Reading the interface between a nanobody and diphthamide biosynthesis protein 3

Our starting design is a nanobody modelled against the strands and adjoining loops of diphthamide biosynthesis protein 3 from Alveolata. Every structure and binding effect here is computed, and none is measured.

Target: MIVESNYKAVETFDVIYEEVNLIDFEFDESIKTFFYPCPCGDIFEVTLEDLFKGENILKCPSCSLTIKILYTPEELHKYT

Starting binder: QLQLVESGGGLVQAGGSLRLSCTASGSPGIMGWFRQGPGKEREFVAVILKRGLTTYYVDSVKGRFTISRDNAKNTLYLQMNSLKSEDTAVYYCAAYSPLRPRWAYWGKGTRVTVSS

A model of the two together, with the target as the first chain:
């Protein structure tokens, strides 16, 4: 059984509020960063670089909500 | 520095409408409206991303308020319909920064009073 940081994160923030397709994010080309609004009024953000590293689970900086980002490698490479 | 100036607040009867405007001195990305009612903490009202296609609202205003923007005029709007007494607040325009603090730019606010 794999016991990883992902499992520990799930125990703390184990409810994914929403799965969001990457195409629904707003992308800022100048800083290579994707943005998506949180219901609490803050913003989820993730860089293109972090997505290539597999960081597809985002935690809102102000509340406990998490989202999972859905994309294929082909979709991700379109932003390079 | 980015400056935000709200306008359009005033006294309105319950069931009425107001349109708030916020003019920015630059070209901000993500923008939003917040409000602070008497004796309450400031709360999120609505957010709009730069392209204007993605919006989000607090549940208490859904179907009644509409956020929009005109990027050519660097202006953010909040159309408020079917106003209720609980909508009475100072309304603040805000602009998002990816640096700290994340909502880094704020207007001075415009007061909305909804009377019965």
């Amino acid at each position: 059984m794999i016991v990883e940081s992902n499992y520990k994160a799930v125990e703390t923030f184990d409810v994914i509020y929403e799965e969001v397709n990457l195409i629904d994010f707003e992308f800022d080309e100048s800083i290579k960063t994707f943005f998506y609004p949180c219901p609490c009024g803050d913003i989820f953000e993730v860089t293109l670089e972090d997505l290539f590293k597999g960081e597809n689970i985002l935690k809102c900086p102000s509340c406990s909500l998490t989202i999972k980002i859905l994309y294929t490698p082909e979709e991700l490479h379109k932003y390079t | 520095q980015l400056q935000l100036v709200e306008s359009g607040g005033g006294l309105v009867q319950a069931g009425g409408s107001l349109r708030l405007s916020c003019t920015a001195s630059g070209s901000p990305g993500i923008m939003g409206w917040f409000r602070q009612g008497p004796g309450k903490e400031r709360e999120f009202v609505a957010v709009i991303l730069k392209r204007g296609l993605t919006t989000y609202y607090v549940d208490s205003v859904k179907g009644r308020f509409t956020i929009s923007r005109d990027n050519a005029k660097n202006t953010l709007y909040l159309q408020m319909n079917s106003l209720k007494s609980e909508d009475t607040a100072v309304y603040y325009c805000a602009a998002y920064s990816p640096l700290r603090p994340r909502w880094a730019y704020w207007g001075k606010g415009t007061r909305v009073t909804v009377s019965s």

Numbering runs sequentially along each chain, without an antibody scheme. The binder's L49, K50 and R51 gather around target E26, the latter two making backbone hydrogen bonds. Binder T54 and Y56 rest on target P37, binder I30 meets target F35 and I43, and binder F44 covers target C40 and G41. Binder Y96 and R102 reach target E45, while binder W103 hydrogen-bonds to the backbone of target G41. Each step edits the template, meaning the best binder so far.

Does G29L+T54V hurt binding? Result: No, it is predicted to help greatly, and this becomes the template. Where glycine had no steady contact, L29 lies against target E26, D28 and F35. V54 keeps target P37 and adds Y36, and binder R51 gains hydrogen bonds to the target backbone at I23, D24 and F25. Added nonpolar surface plausibly helps, though we cannot divide the credit.

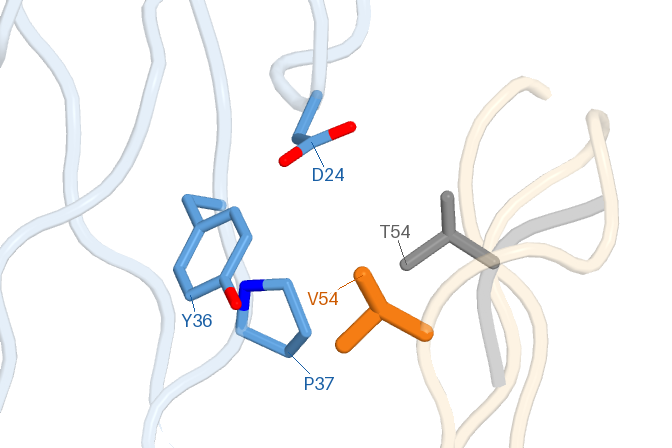
T54V is shown with the old side chain gray, the new one orange, and target D24, Y36 and P37 blue. Dashes in these pictures mark polar contacts in a single prediction; a bond that most other predictions lack is treated as absent in the text.

How is binding affected by G52S? Result: Positively, in the prediction, so the template takes S52. Unlike glycine, the serine settles against target D24 and hydrogen-bonds to its backbone, while its own backbone bonds to target E26. This seems to outweigh binder R51 losing its bond to target D24 and salt bridge with E26.

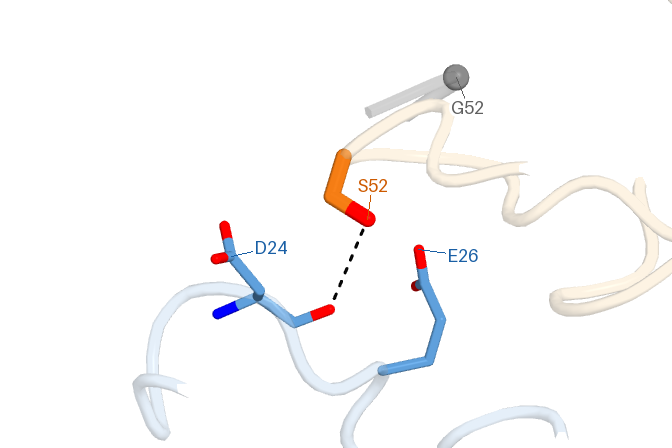
G52S is shown near target D24 and E26, with the old binder laid onto the new pose.

Could you say whether the binder attaches better after V47L? Result: No, it is predicted to attach far less well, and we keep V47. Valine touches target P37; leucine also reaches G41, but binder F44 loses target C40. The longer side chain may crowd its neighbours.

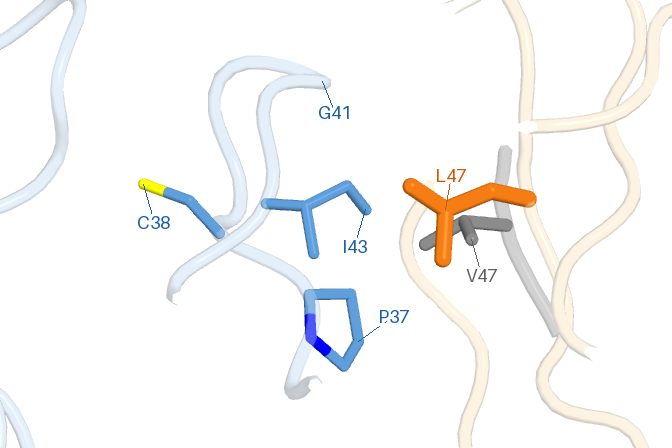
V47L is shown with target P37, C38, G41 and I43.

Does V54G hurt binding? Result: Yes, predicted binding falls, so V54 stays. Glycine gives up valine's contact with target Y36, and binder S52 lets go of target D24. A side chain here apparently supports the nearby loop as well.

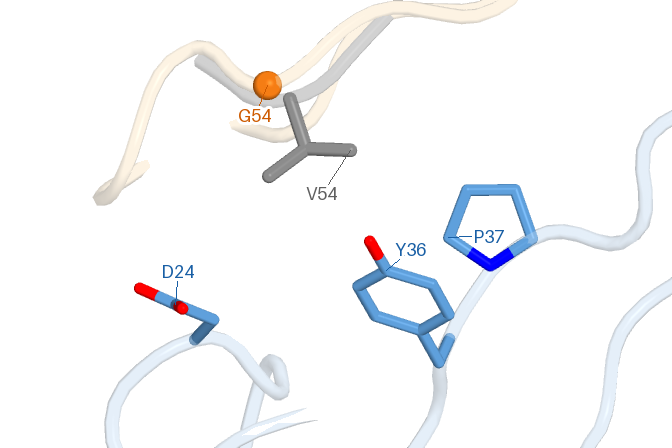
V54G is shown with target D24, Y36 and P37.

How is binding affected by V54A+Y96F? Result: Negatively, by prediction, and neither edit is kept. Alanine loses target Y36, as glycine did. Lacking the hydroxyl, F96 drops the hydrogen bond to target D28 and sits against F35 and I43. Either loss could matter.

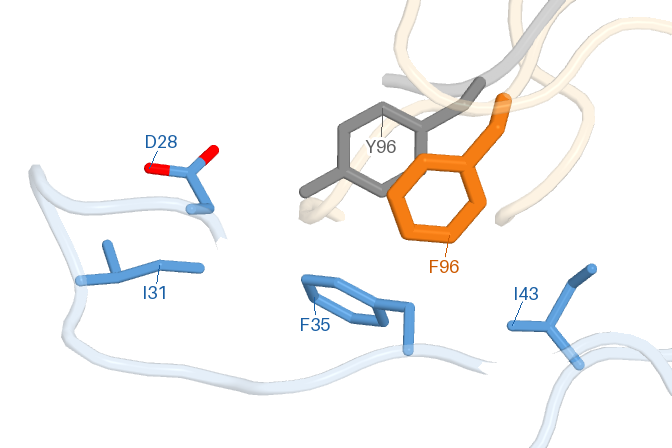
Y96F is shown with target D28, I31, F35 and I43.

Would you say the binder attaches better after K50Y? Result: No, modelled attachment is far poorer, and K50 stays. Both residues bond to target E26 through their backbone, so that contact explains nothing. Farther off, binder W103 loses target I43. Removing a positive charge near an acidic surface may contribute.

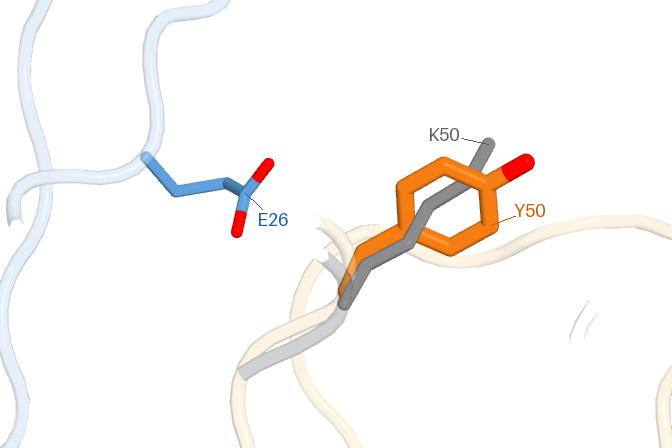
K50Y is shown beside target E26.

Does L49Y hurt binding? Result: Yes, it is predicted to hurt badly, and the template stands. Leucine nestles among target E26, Y36 and P37, whereas the tyrosine variant cannot be placed reliably. Perhaps the ring is too bulky or too polar for that space.

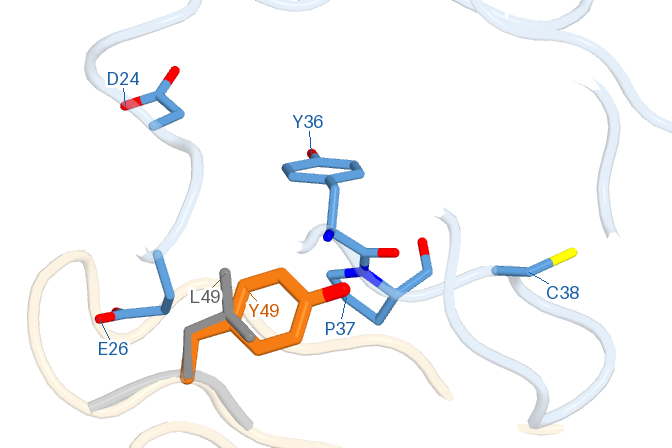
L49Y is laid onto the earlier design's pose, with target D24, E26, Y36, P37 and C38.

How is binding affected by P101S+R102Q? Result: Positively, the model says, and both edits join the template. S101 hydrogen-bonds to target E45, which proline's side chain cannot do. Q102 gives up arginine's salt bridge with that glutamate and its contact with target F35, while binder Y96 switches its hydrogen bond from target D28 to E45. Hydroxyls may suit this carboxylate well, but neither edit is tested alone.

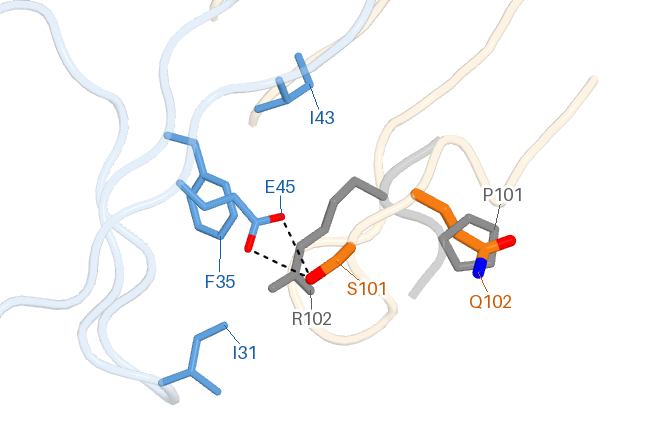
P101S+R102Q is shown with target I31, F35, I43 and E45.

Could you tell me whether the binder attaches better after V54I? Result: No, it is expected to attach about as before, so V54 remains. Isoleucine keeps target Y36 and trades P37 for D24. Either branched, nonpolar side chain seems adequate.

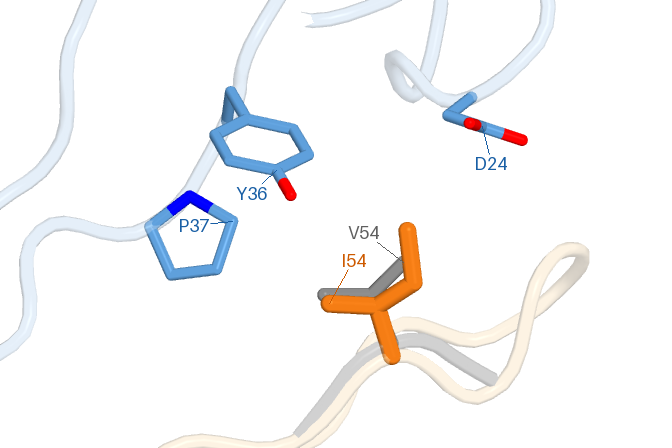
V54I is shown with target D24, Y36 and P37.

Does V47Y+L49M hurt binding? Result: Yes, computed binding drops sharply, and we keep neither edit. In the template both residues touch target P37, and L49 also meets target E26. The variant has no dependable pose, so crowding around the proline is only a guess.

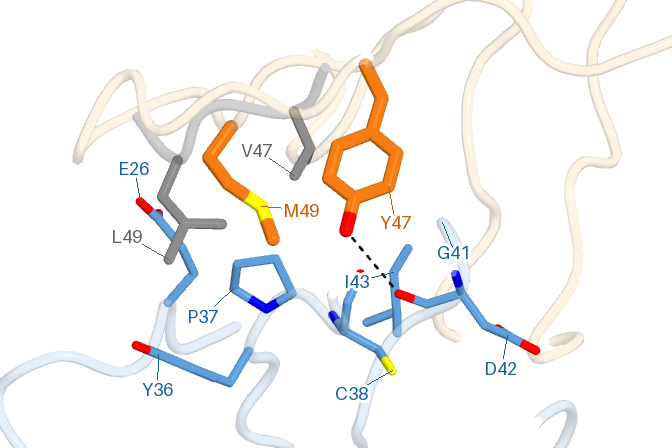
V47Y+L49M is shown with target E26, Y36, P37, C38, G41, D42 and I43.

How is binding affected by L49H? Result: Very negatively, in the prediction, so L49 stays. Leucine's fit against target E26 and P37 gives way to an uncertain placement. Histidine, like tyrosine, brings a flat ring with polar character, suggesting that this site prefers an aliphatic shape.

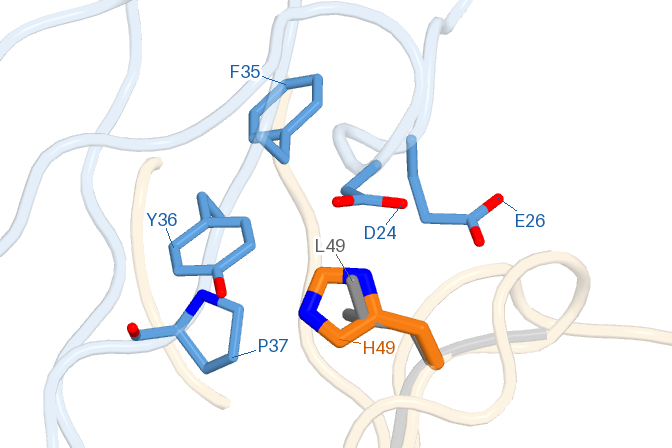
L49H is laid onto the earlier design's pose, with target D24, E26, F35, Y36 and P37.

Can you say whether the binder attaches better after L49H+V54K? Result: No, predicted attachment is far weaker, and the template holds. L49 and V54 normally flank target P37, but this variant finds no convincing position. Since L49H alone is already very damaging in the model, we learn little about lysine.

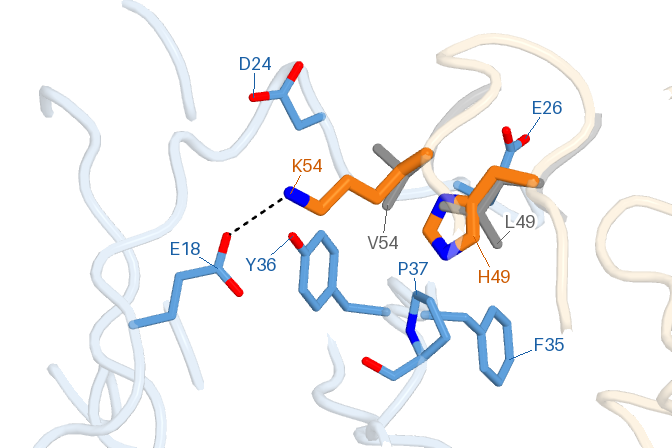
L49H+V54K is shown with target E18, D24, E26, F35, Y36 and P37.

Does Y56M+P98L hurt binding? Result: No, predicted binding is essentially unchanged, and so we leave the template alone. Methionine loses tyrosine's hydrogen bond to target E18 and contact with Y36, yet still covers P37 and P39. L98 meets target D28 and F35 just as proline does. Covering these surfaces may matter more than the exact residue.

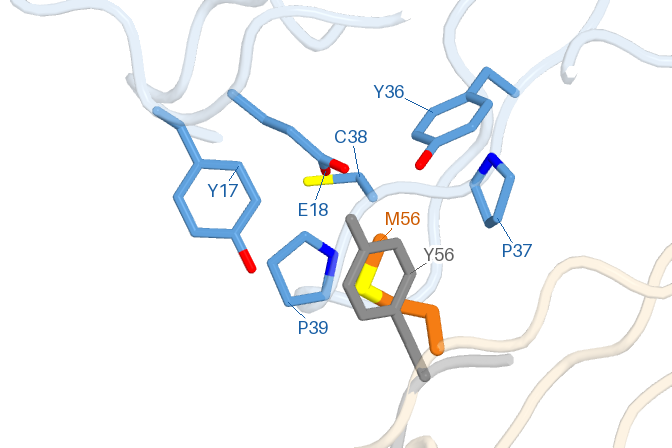
Y56M is shown with target Y17, E18, Y36, P37, C38 and P39.

How is binding affected by L99S+Q102R? Result: It isn't, really, in the model, and neither edit is carried forward. Serine only grazes target I31, where leucine rested, and neither residue at binder position 102 holds a steady contact. This hints that the earlier paired gain owes more to S101 than to removing arginine.

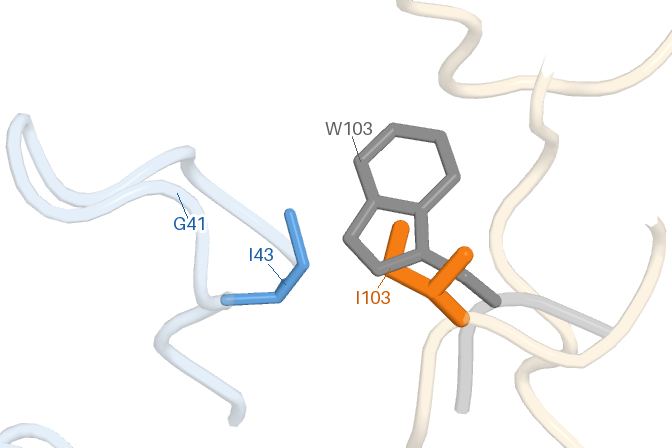
L99S+Q102R is shown with target I31.

Would you say the binder attaches better after W103I? Result: No, it is predicted to attach far less well, so W103 stays. Tryptophan hydrogen-bonds to the backbone of target G41 and leans on I43. Isoleucine has neither the ring NH nor the broad face, which may be why no reliable pose emerges.

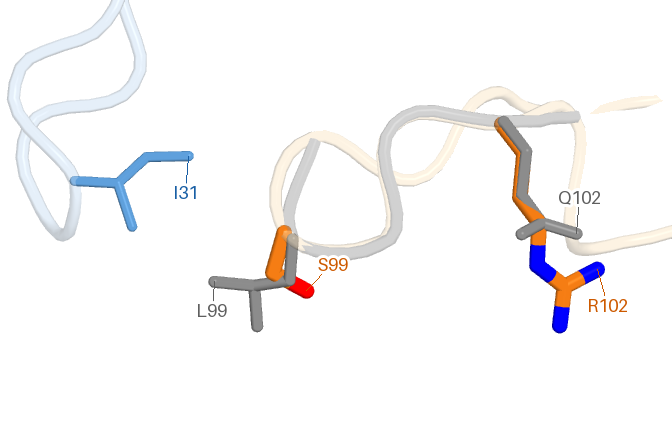
W103I is shown with target G41 and I43.

Does R51S hurt binding? Result: No, computed binding is about the same, and we retain R51. Arginine's bonds to the target backbone at I23 and F25 disappear, but serine keeps the backbone bond to target E26 and adds a side-chain bond to it, possibly compensating.

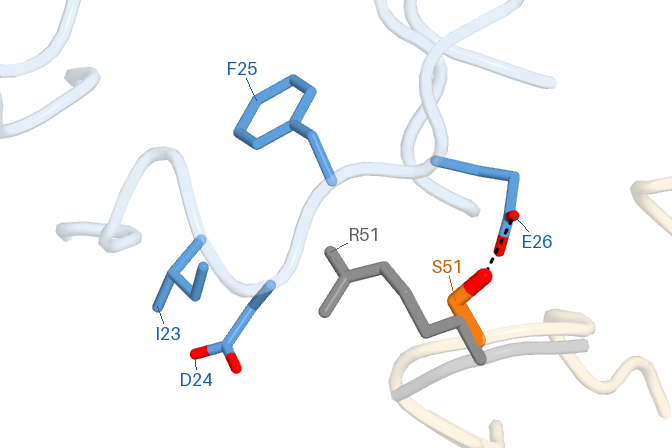
R51S is shown with target I23, D24, F25 and E26.

How is binding affected by R51W+Y56W? Result: Negatively, by prediction, and neither edit is kept. W51 lies against target E26 and keeps its backbone bond there, but loses target I23 and F25. W56 exchanges the hydrogen bond to target E18 for one to the backbone of P37 and spreads over Y17, C38 and P39. Broader contact brings no benefit here, though we cannot blame either ring alone.

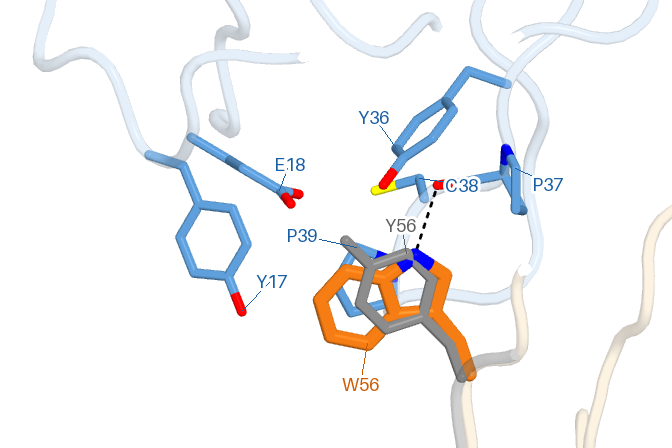
Y56W is shown with target Y17, E18, Y36, P37, C38 and P39.

Could you say whether the binder attaches better after V47F+R51I? Result: No, modelled attachment is much poorer, and the template stands. The edits replace the valine on target P37 and the arginine bonded to target I23 and F25, leaving no trustworthy pose. Bulk at binder position 47 is a reasonable suspect, given V47L, but I51 may contribute.

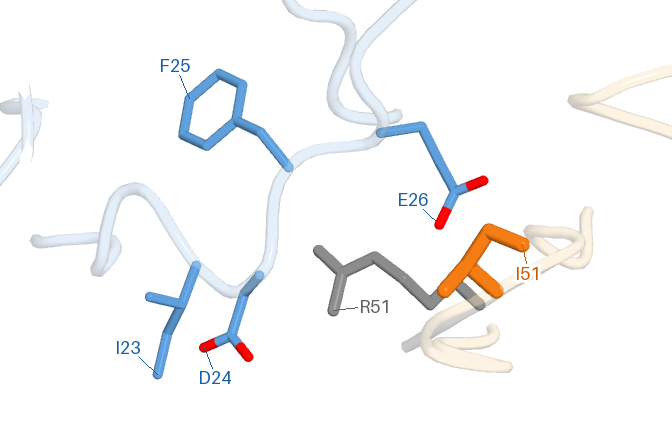
R51I is shown with target I23, D24, F25 and E26.

Does R51W+P98R hurt binding? Result: Yes, it is predicted to hurt, and we keep neither edit. R98 preserves proline's contacts with target D28 and F35 and adds a salt bridge to D28. However, W51 again loses target I23 and F25, and binder W103 slips off target I43. Both variants containing W51 fall behind, which casts suspicion on it without isolating it.

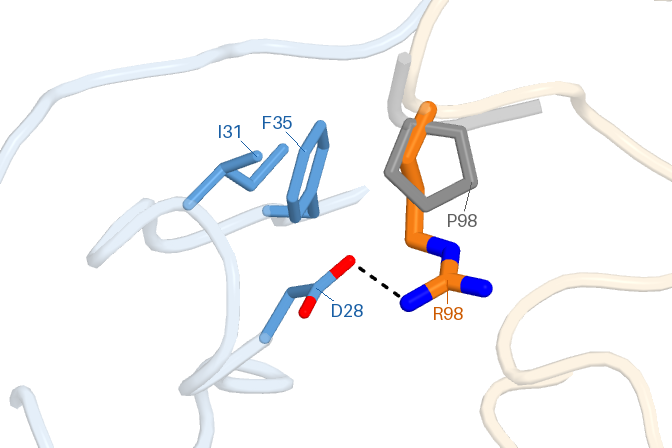
P98R is shown with target D28, I31 and F35.

The best design overall carries G29L+G52S+T54V+P101S+R102Q. It is predicted to bind far better than the start, with a confidently modelled interface.

Final binder: QLQLVESGGGLVQAGGSLRLSCTASGSPLIMGWFRQGPGKEREFVAVILKRSLVTYYVDSVKGRFTISRDNAKNTLYLQMNSLKSEDTAVYYCAAYSPLRSQWAYWGKGTRVTVSS

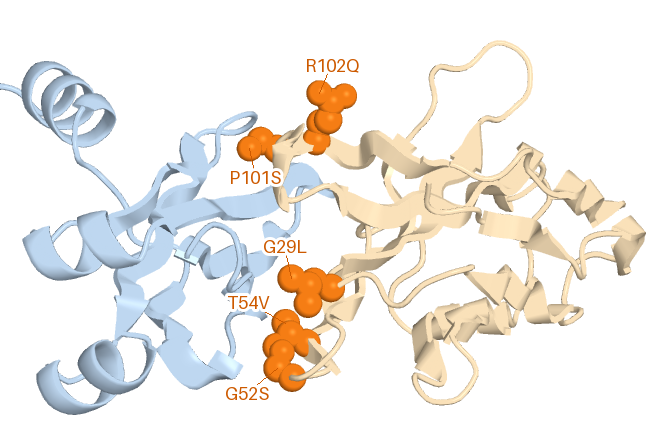
The final complex is shown with the target pale blue, the binder pale orange, and side chains that differ from the start as orange spheres.

What, then, does this target want? The predictions favor closely fitted aliphatic side chains around target Y36 and P37: valine at binder position 47, leucine at 49, and valine or isoleucine at 54. They favor keeping binder W103 against target G41 and I43, and binder K50 beside target E26. Along the acidic surface, they favor serine at binder position 52 for target D24 and, on evidence from paired edits, binder L29 near target E26 and D28, with the hydroxyls of binder Y96 and S101 at target E45.

Binder positions 51, 56, 98, 99 and 102 accept some substitutions with little predicted change. The predictions argue against enlarging binder position 47, placing polar rings at 49 or tyrosine at 50, shrinking 54, swapping W103 for isoleucine and, less certainly, putting tryptophan at 51.